# Shaping a minibinder for a Caenorhabditis japonica FERM domain-containing protein

How does a small protein cover a surface that is greasy in some places and charged in others? This site on a FERM domain-containing protein from Caenorhabditis japonica sets aromatic and aliphatic side chains beside acidic and basic ones, near a strand edge with backbone hydrogen bonds on offer.

Target sequence: MSDSAPSRGSEGEALFRQVTSDLSIEERDYFSLCFYDKEEGIRHWLYNDKKILKQLKNLPWEFSFEVKFYPTTPTTIVDDHARYYVFLQLTALLLLR

Starting binder, 63 residues: MKLRKLSEPKISPKRALRFWDLQIEMAEQGKNPPPDLVKEYNKVAKEFFKEPKSYKGTSYRVD

The predicted pose of the binder on its target:
């Protein structure tokens, strides 16, 4: 199945695979895209098995790449690109608290 | 539709991963890490926190 640019009818998985490919991440299961409703101040996970348009509705097509599932054992992650982004998110959380 | 990266952290991957590995090694030692490991950890931590950093995270727009 070829991985082309997402279309307006695409499901979240298509976009997620394109983002993780751009970041060279093989161990994708720790991560998810999310979008923010600025008026409500709420983060929403972008679900891979649902159409992007139905989830986003009239919100901007802007997405954050974030860790959704942190490993309980730090050595579980072996993909250096995945390790880098998990580390960055943990570091940012510590510095911004 | 085109995927555009809006922001990404400006942090050296090599330095970040070295610091990560040392944090793991420190955690694996428990209460009494070897002094040489503590010394290396402190050196690498100091070097890491000297770097200017962007903490906006990694985000994208779809046009």
């Amino acid at each position: 199945m070829s991985d082309s640019a997402p279309s307006r009818g695409s499901e979240g998985e298509a976009l997620f695979r394109q983002v993780t490919s751009d970041l060279s991440i093989e161990e994708r299961d720790y991560f998810s895209l999310c979008f923010y409703d600025k008026e409500e101040g709420i983060r929403h996970w972008l679900y891979n098995d649902k159409k992007i348009l139905k989830q986003l509705k009239n919100l901007p097509w802007e997405f954050s790449f974030e860790v959704k599932f942190y490993p309980t054992t730090p050595t579980t992650i072996v993909d250096d690109h995945a390790r880098y982004y998990v580390f960055l998110q943990l570091t940012a959380l510590l510095l911004l608290r | 539709m085109k995927l555009r990266k809006l922001s990404e952290p400006k942090i050296s991957p090599k330095r970040a991963l070295r610091f990560w590995d040392l944090q793991i090694e420190m955690a694996e030692q428990g209460k009494n890490p070897p002094p040489d490991l503590v010394k290396e950890y402190n050196k690498v931590a100091k070097e890491f926190f000297k770097e200017p950093k962007s903490y906006k995270g990694t985000s994208y727009r779809v046009d």

All structures and binding effects described here are computed, not measured.

The binder's first helix lies against target R83, Y84 and F87, and its second reaches target T91 and L95. Its last strand pairs with the target backbone from W61 to F65. Each round mutates the working design, meaning the best so far.

Round 1. V62N changes a valine in the binder's last strand that rests against target L15, W61 and F63 and shares a backbone hydrogen bond with W61. Computed binding goes down sharply, and the mutation is dropped. No reliable bound arrangement emerges, so the cause is uncertain, but asparagine's short polar side chain may sit badly among these nonpolar neighbors.

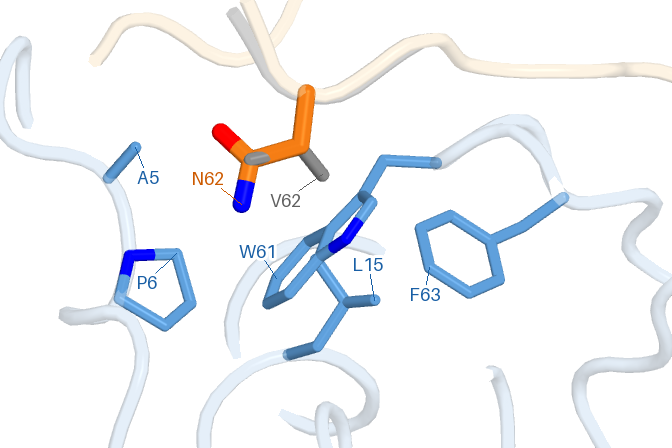
V62N near target L15, W61 and F63, with the old side chain gray, the new one orange and target residues blue. Each close-up shows one of several predicted models, with close polar atoms joined by dashes; a bond that most other predictions lack is treated as absent in the text.

Round 2. W20M and D21S alter the first helix, where the tryptophan touches target P74, F87 and L90 and the aspartate forms a salt bridge with target R83. The pair underperforms in silico and is discarded. Methionine reaches target P74, R83 and F87 but misses L90, while serine finds no lasting partner. Either the lost ring or the lost charge pair could be responsible.

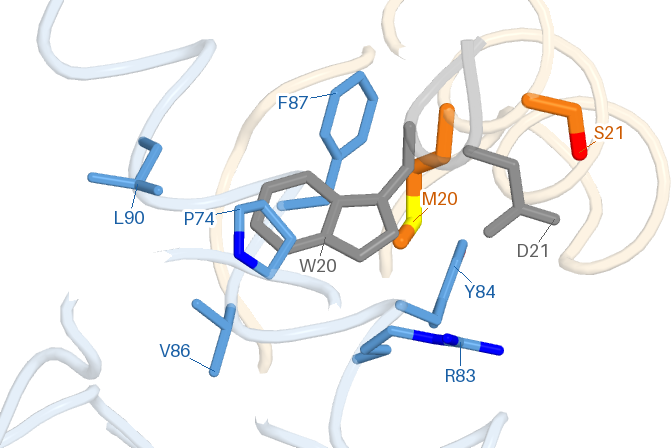
W20M and D21S with target P74, R83, F87 and L90.

Round 3. L17E puts an acid in place of a first-helix leucine lying against target D80, R83 and Y84. The variant is a poorer predicted binder, so leucine stays. Glutamate pairs with target R83, but binder D21 loses its own bridge to that arginine, and the new charge sits close to target D80. The mutation seems to trade one salt bridge for another while adding repulsion.

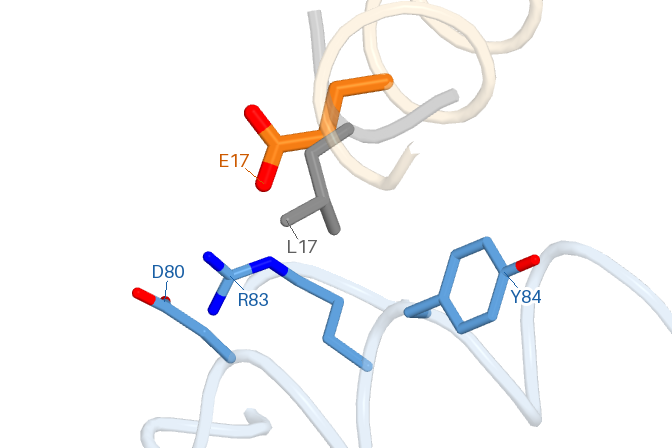
L17E beside target D80, R83 and Y84.

Round 4. Q23H changes a first-helix glutamine that only grazes target F87, and V62S replaces the valine against target L15, W61 and F63. Together they are predicted to be strongly deleterious, and neither is kept. The binder cannot be placed with confidence. Serine, like asparagine, may be too short and polar for this spot, although the histidine could also contribute.

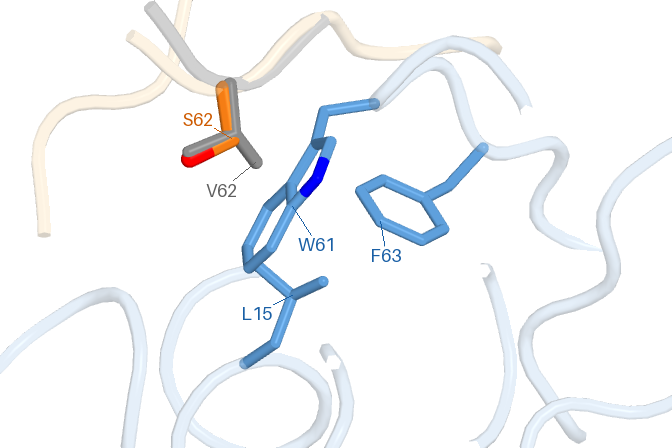
V62S with target L15, W61 and F63.

Round 5. Y55F removes the hydroxyl from a binder loop tyrosine touching target A92 and L95. The change is predicted to be neutral, and tyrosine remains. Phenylalanine keeps both contacts and adds target L88 and T91, while binder F48 loses touch with T91. The hydroxyl appears dispensable, and the packing may simply be redistributed.

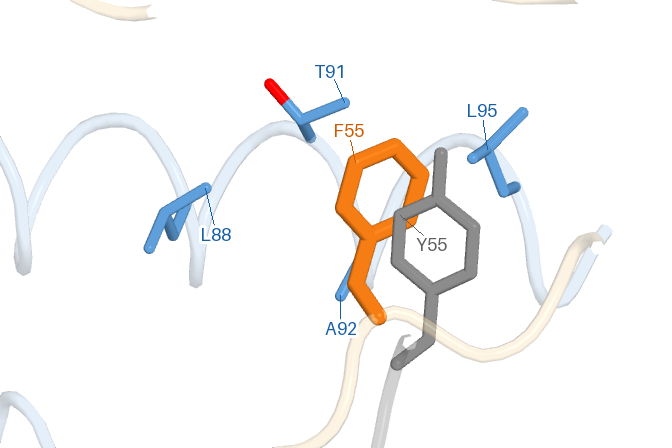
Y55F among target L88, T91, A92 and L95.

Round 6. L3F and Y60R change both binder strands. The leucine touches target Q18 and V19. The tyrosine lies against target V19 and D22, hydrogen bonds to D22 and pairs its backbone with target F63. Computed binding falls steeply, and both mutations are rejected. With no trustworthy complex to inspect, crowding by phenylalanine and loss of the tyrosine ring are both plausible causes.

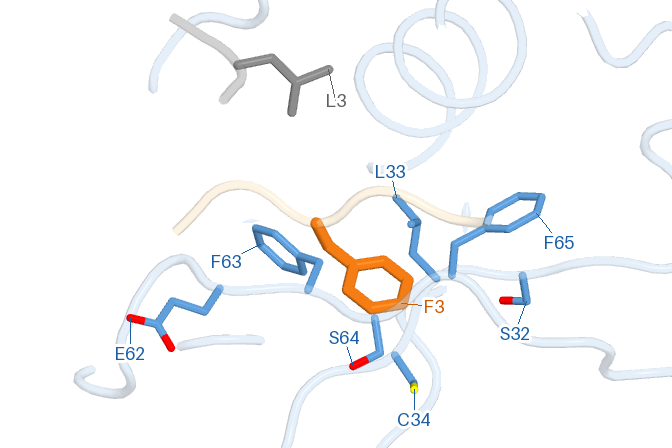
L3F overlaid on the earlier design's pose, with target S32 to C34 and E62 to F65.

Round 7. D21E and R61K preserve charge at two salt bridges, from binder D21 to target R83 and from binder R61, in the last strand, to target E62. The variant is a far poorer predicted binder, so the starting sequence remains the working design. No dependable pose is found. Salt bridges depend on reach and geometry as well as charge, which may matter at either position.

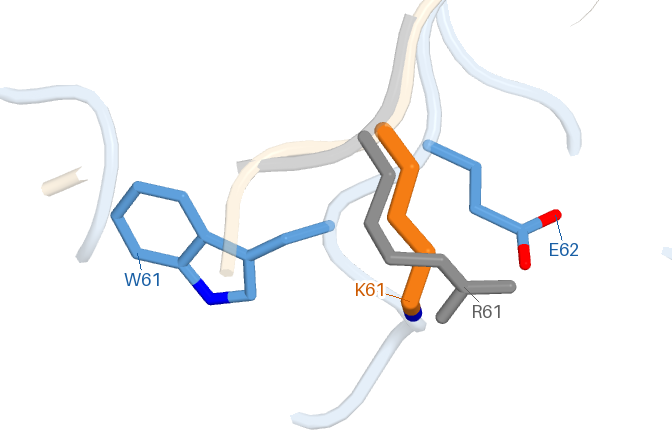
R61K next to target W61 and E62.

Round 8. P13M replaces a proline at the start of the first helix, in contact with target Y84. Computed binding goes up substantially, and the variant becomes the working design. Methionine retains Y84 and also reaches target H81, while binder P9 picks up target Y85. That last contact also appears in rounds 2 and 5 without an overall gain, so the long, flexible side chain covering H81 is the likelier explanation.

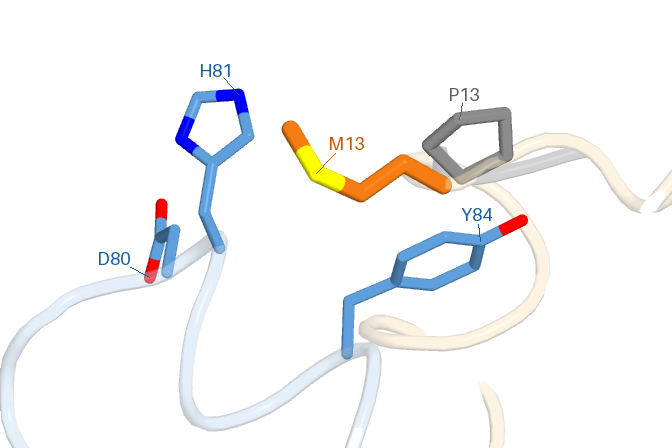
P13M with target D80, H81 and Y84.

Round 9. S7V changes a first-strand serine that has no persistent contact with the target. Computed binding is essentially unchanged, and serine is retained. Valine finds no partner either, which probably explains the result. Contacts gained elsewhere, including binder M1 with target L15 and binder Y60 with target L23, bring no evident advantage.

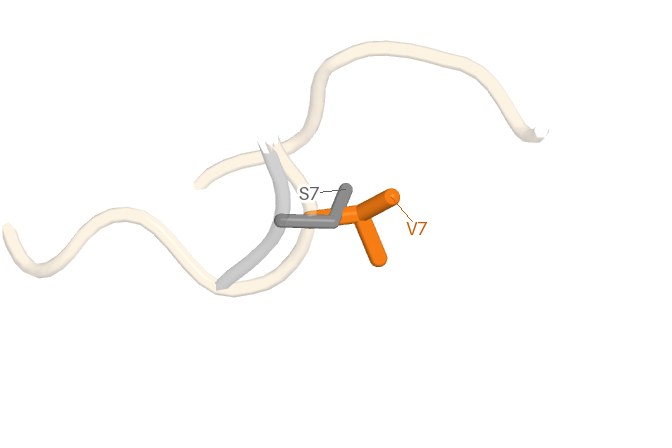
S7V, with no target residue near enough to be drawn.

Round 10. L17I swaps the leucine against target D80, R83 and Y84 for its isomer. The mutation is predicted to destabilize the complex severely and is dropped. Isoleucine touches the same residues, so the contacts do not explain the loss. Its branch close to the backbone may suit this helix less well.

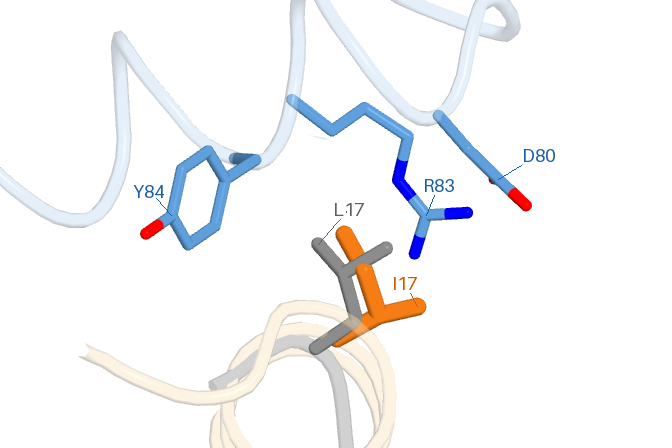
L17I against target D80, R83 and Y84.

Round 11. M1N changes the binder's first residue, which lies along target P6, S7, R8 and W61, and P9G removes a loop proline touching target Y84, Y85 and L88. The combination underperforms in silico and is set aside. Asparagine instead hydrogen bonds to the backbone of target A5 and P6, glycine makes no stable contact, and binder V62 loses target F63. Reduced packing at either site, or a looser loop, could account for the decline.

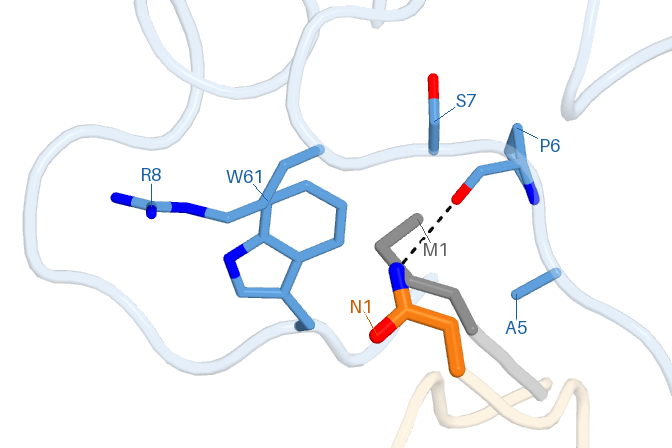
M1N near target A5, P6, S7, R8 and W61.

Round 12. L17Y enlarges the leucine beside target D80, R83 and Y84, while R61Q neutralizes the arginine paired with target E62. This is a much poorer predicted binder, and neither mutation carries forward. Tyrosine hydrogen bonds to the backbone of target D80 but lacks leucine's packing. Glutamine still touches E62 without a salt bridge, and binder D21 loses its bridge to target R83. These losses probably outweigh the new hydrogen bond, though neither mutation can be singled out.

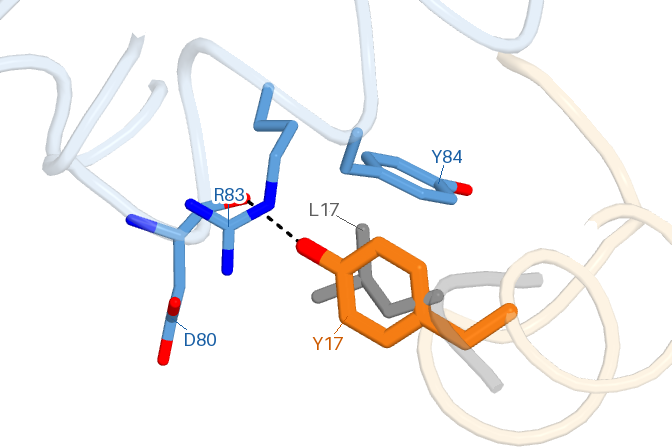
L17Y with target D80, R83 and Y84.

Round 13. L17F places a plain aromatic ring at the same leucine site, against target D80, R83 and Y84. Computed binding goes down, and leucine stays. Phenylalanine keeps those neighbors, but the bridge from binder D21 to target R83 disappears, as do contacts of binder I24 with target P74 and binder F48 with target F87. The larger ring may nudge the surrounding interface out of place.

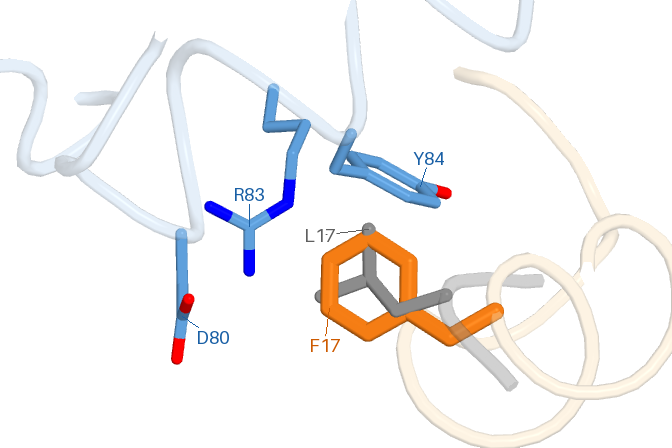
L17F beside target D80, R83 and Y84.

Round 14. P9L exchanges the loop proline on target Y84, Y85 and L88 for a larger nonpolar residue. It is predicted to be highly deleterious and is not adopted. The binder's position becomes uncertain. Proline's compact, rigid ring may set the shape of this loop, an idea that also fits the glycine variant in round 11.

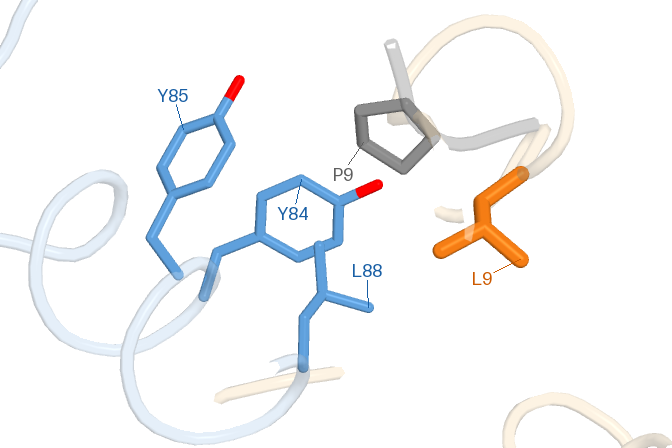
P9L overlaid on the earlier design's pose, with target Y84, Y85 and L88.

Round 15. P34D and P52M replace two binder prolines, in a loop and in the second helix respectively, neither in sustained contact with the target. The variant outperforms the working design by a wide margin in silico and takes its place. Aspartate stays unengaged, whereas methionine settles against target L88, T91 and A92. Binder F48 also gains target L88, and binder Q23 gains target F87. Covering this largely nonpolar patch is a likely source of the gain, but neither mutation is tested alone.

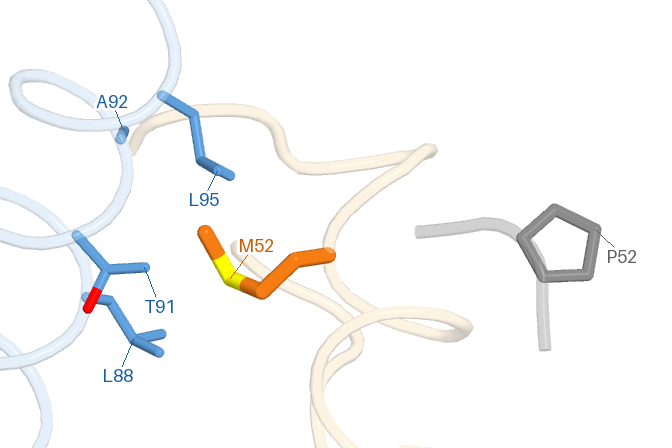
P52M with target L88, T91, A92 and L95, the old binder overlaid on the new pose.

Round 16. L3A trims the leucine touching target Q18 and V19, and V62Q replaces the valine against target L15, W61 and F63. The pair is predicted to be neutral, leaving the working design as it is. Alanine's backbone hydrogen bonds to target Q18. Glutamine keeps the packing and backbone pairing with target W61 and adds a hydrogen bond to the backbone of target P6. Its extra reach may offer compensation that asparagine and serine cannot, though L3A and the mutations adopted since those rounds cloud the comparison.

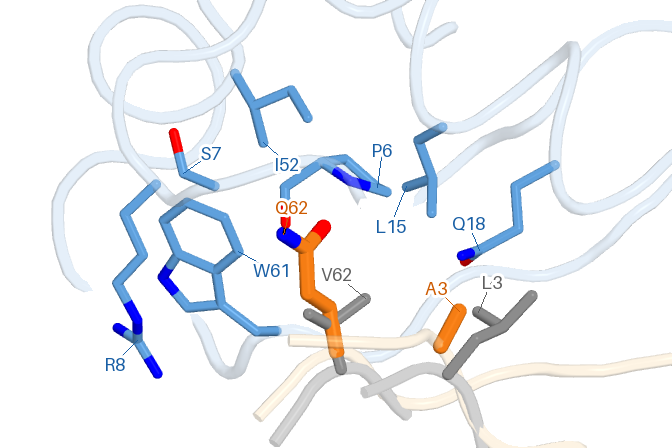
V62Q and L3A with target P6, L15, Q18 and W61.

The best design overall comes from round 15. It carries P13M, P34D and P52M and is a far better predicted binder than the start, with a confidently modelled interface.

Final sequence: MKLRKLSEPKISMKRALRFWDLQIEMAEQGKNPDPDLVKEYNKVAKEFFKEMKSYKGTSYRVD

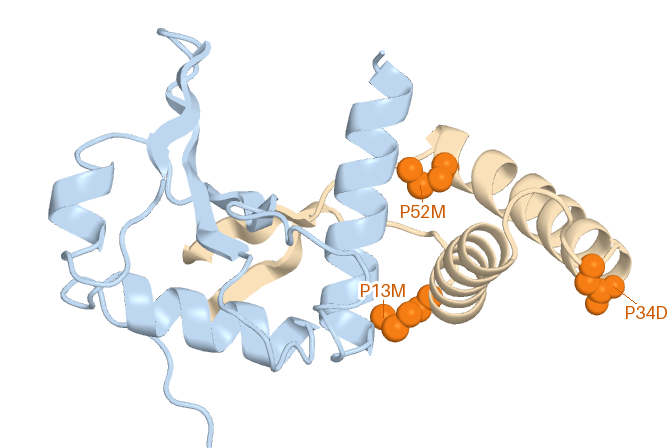
The final complex, with the target pale blue, the binder pale orange and side chains that differ from the start as orange spheres.

The predictions favor broad nonpolar coverage of the target helix from H81 to L95. Methionine suits binder position 13 and, alongside D34, position 52. Between these contact sites, the preferred binder keeps proline at 9, leucine at 17, and W20 with D21 facing target F87 and R83. Position 55 accepts tyrosine or phenylalanine. Along the target's strand edge, the favored design pairs its backbone through T58, Y60 and V62, with Y60 also engaging target D22 and R61 bridging to target E62.

The changes to avoid are acidic, beta-branched or aromatic residues at binder position 17, replacement of P9, and short polar residues at 62, although the longer glutamine is tolerated there in one combination. Every variant that alters or loses the salt bridge at binder D21 or R61 is a poorer predicted binder, so both are best kept, even though neither residue is mutated on its own.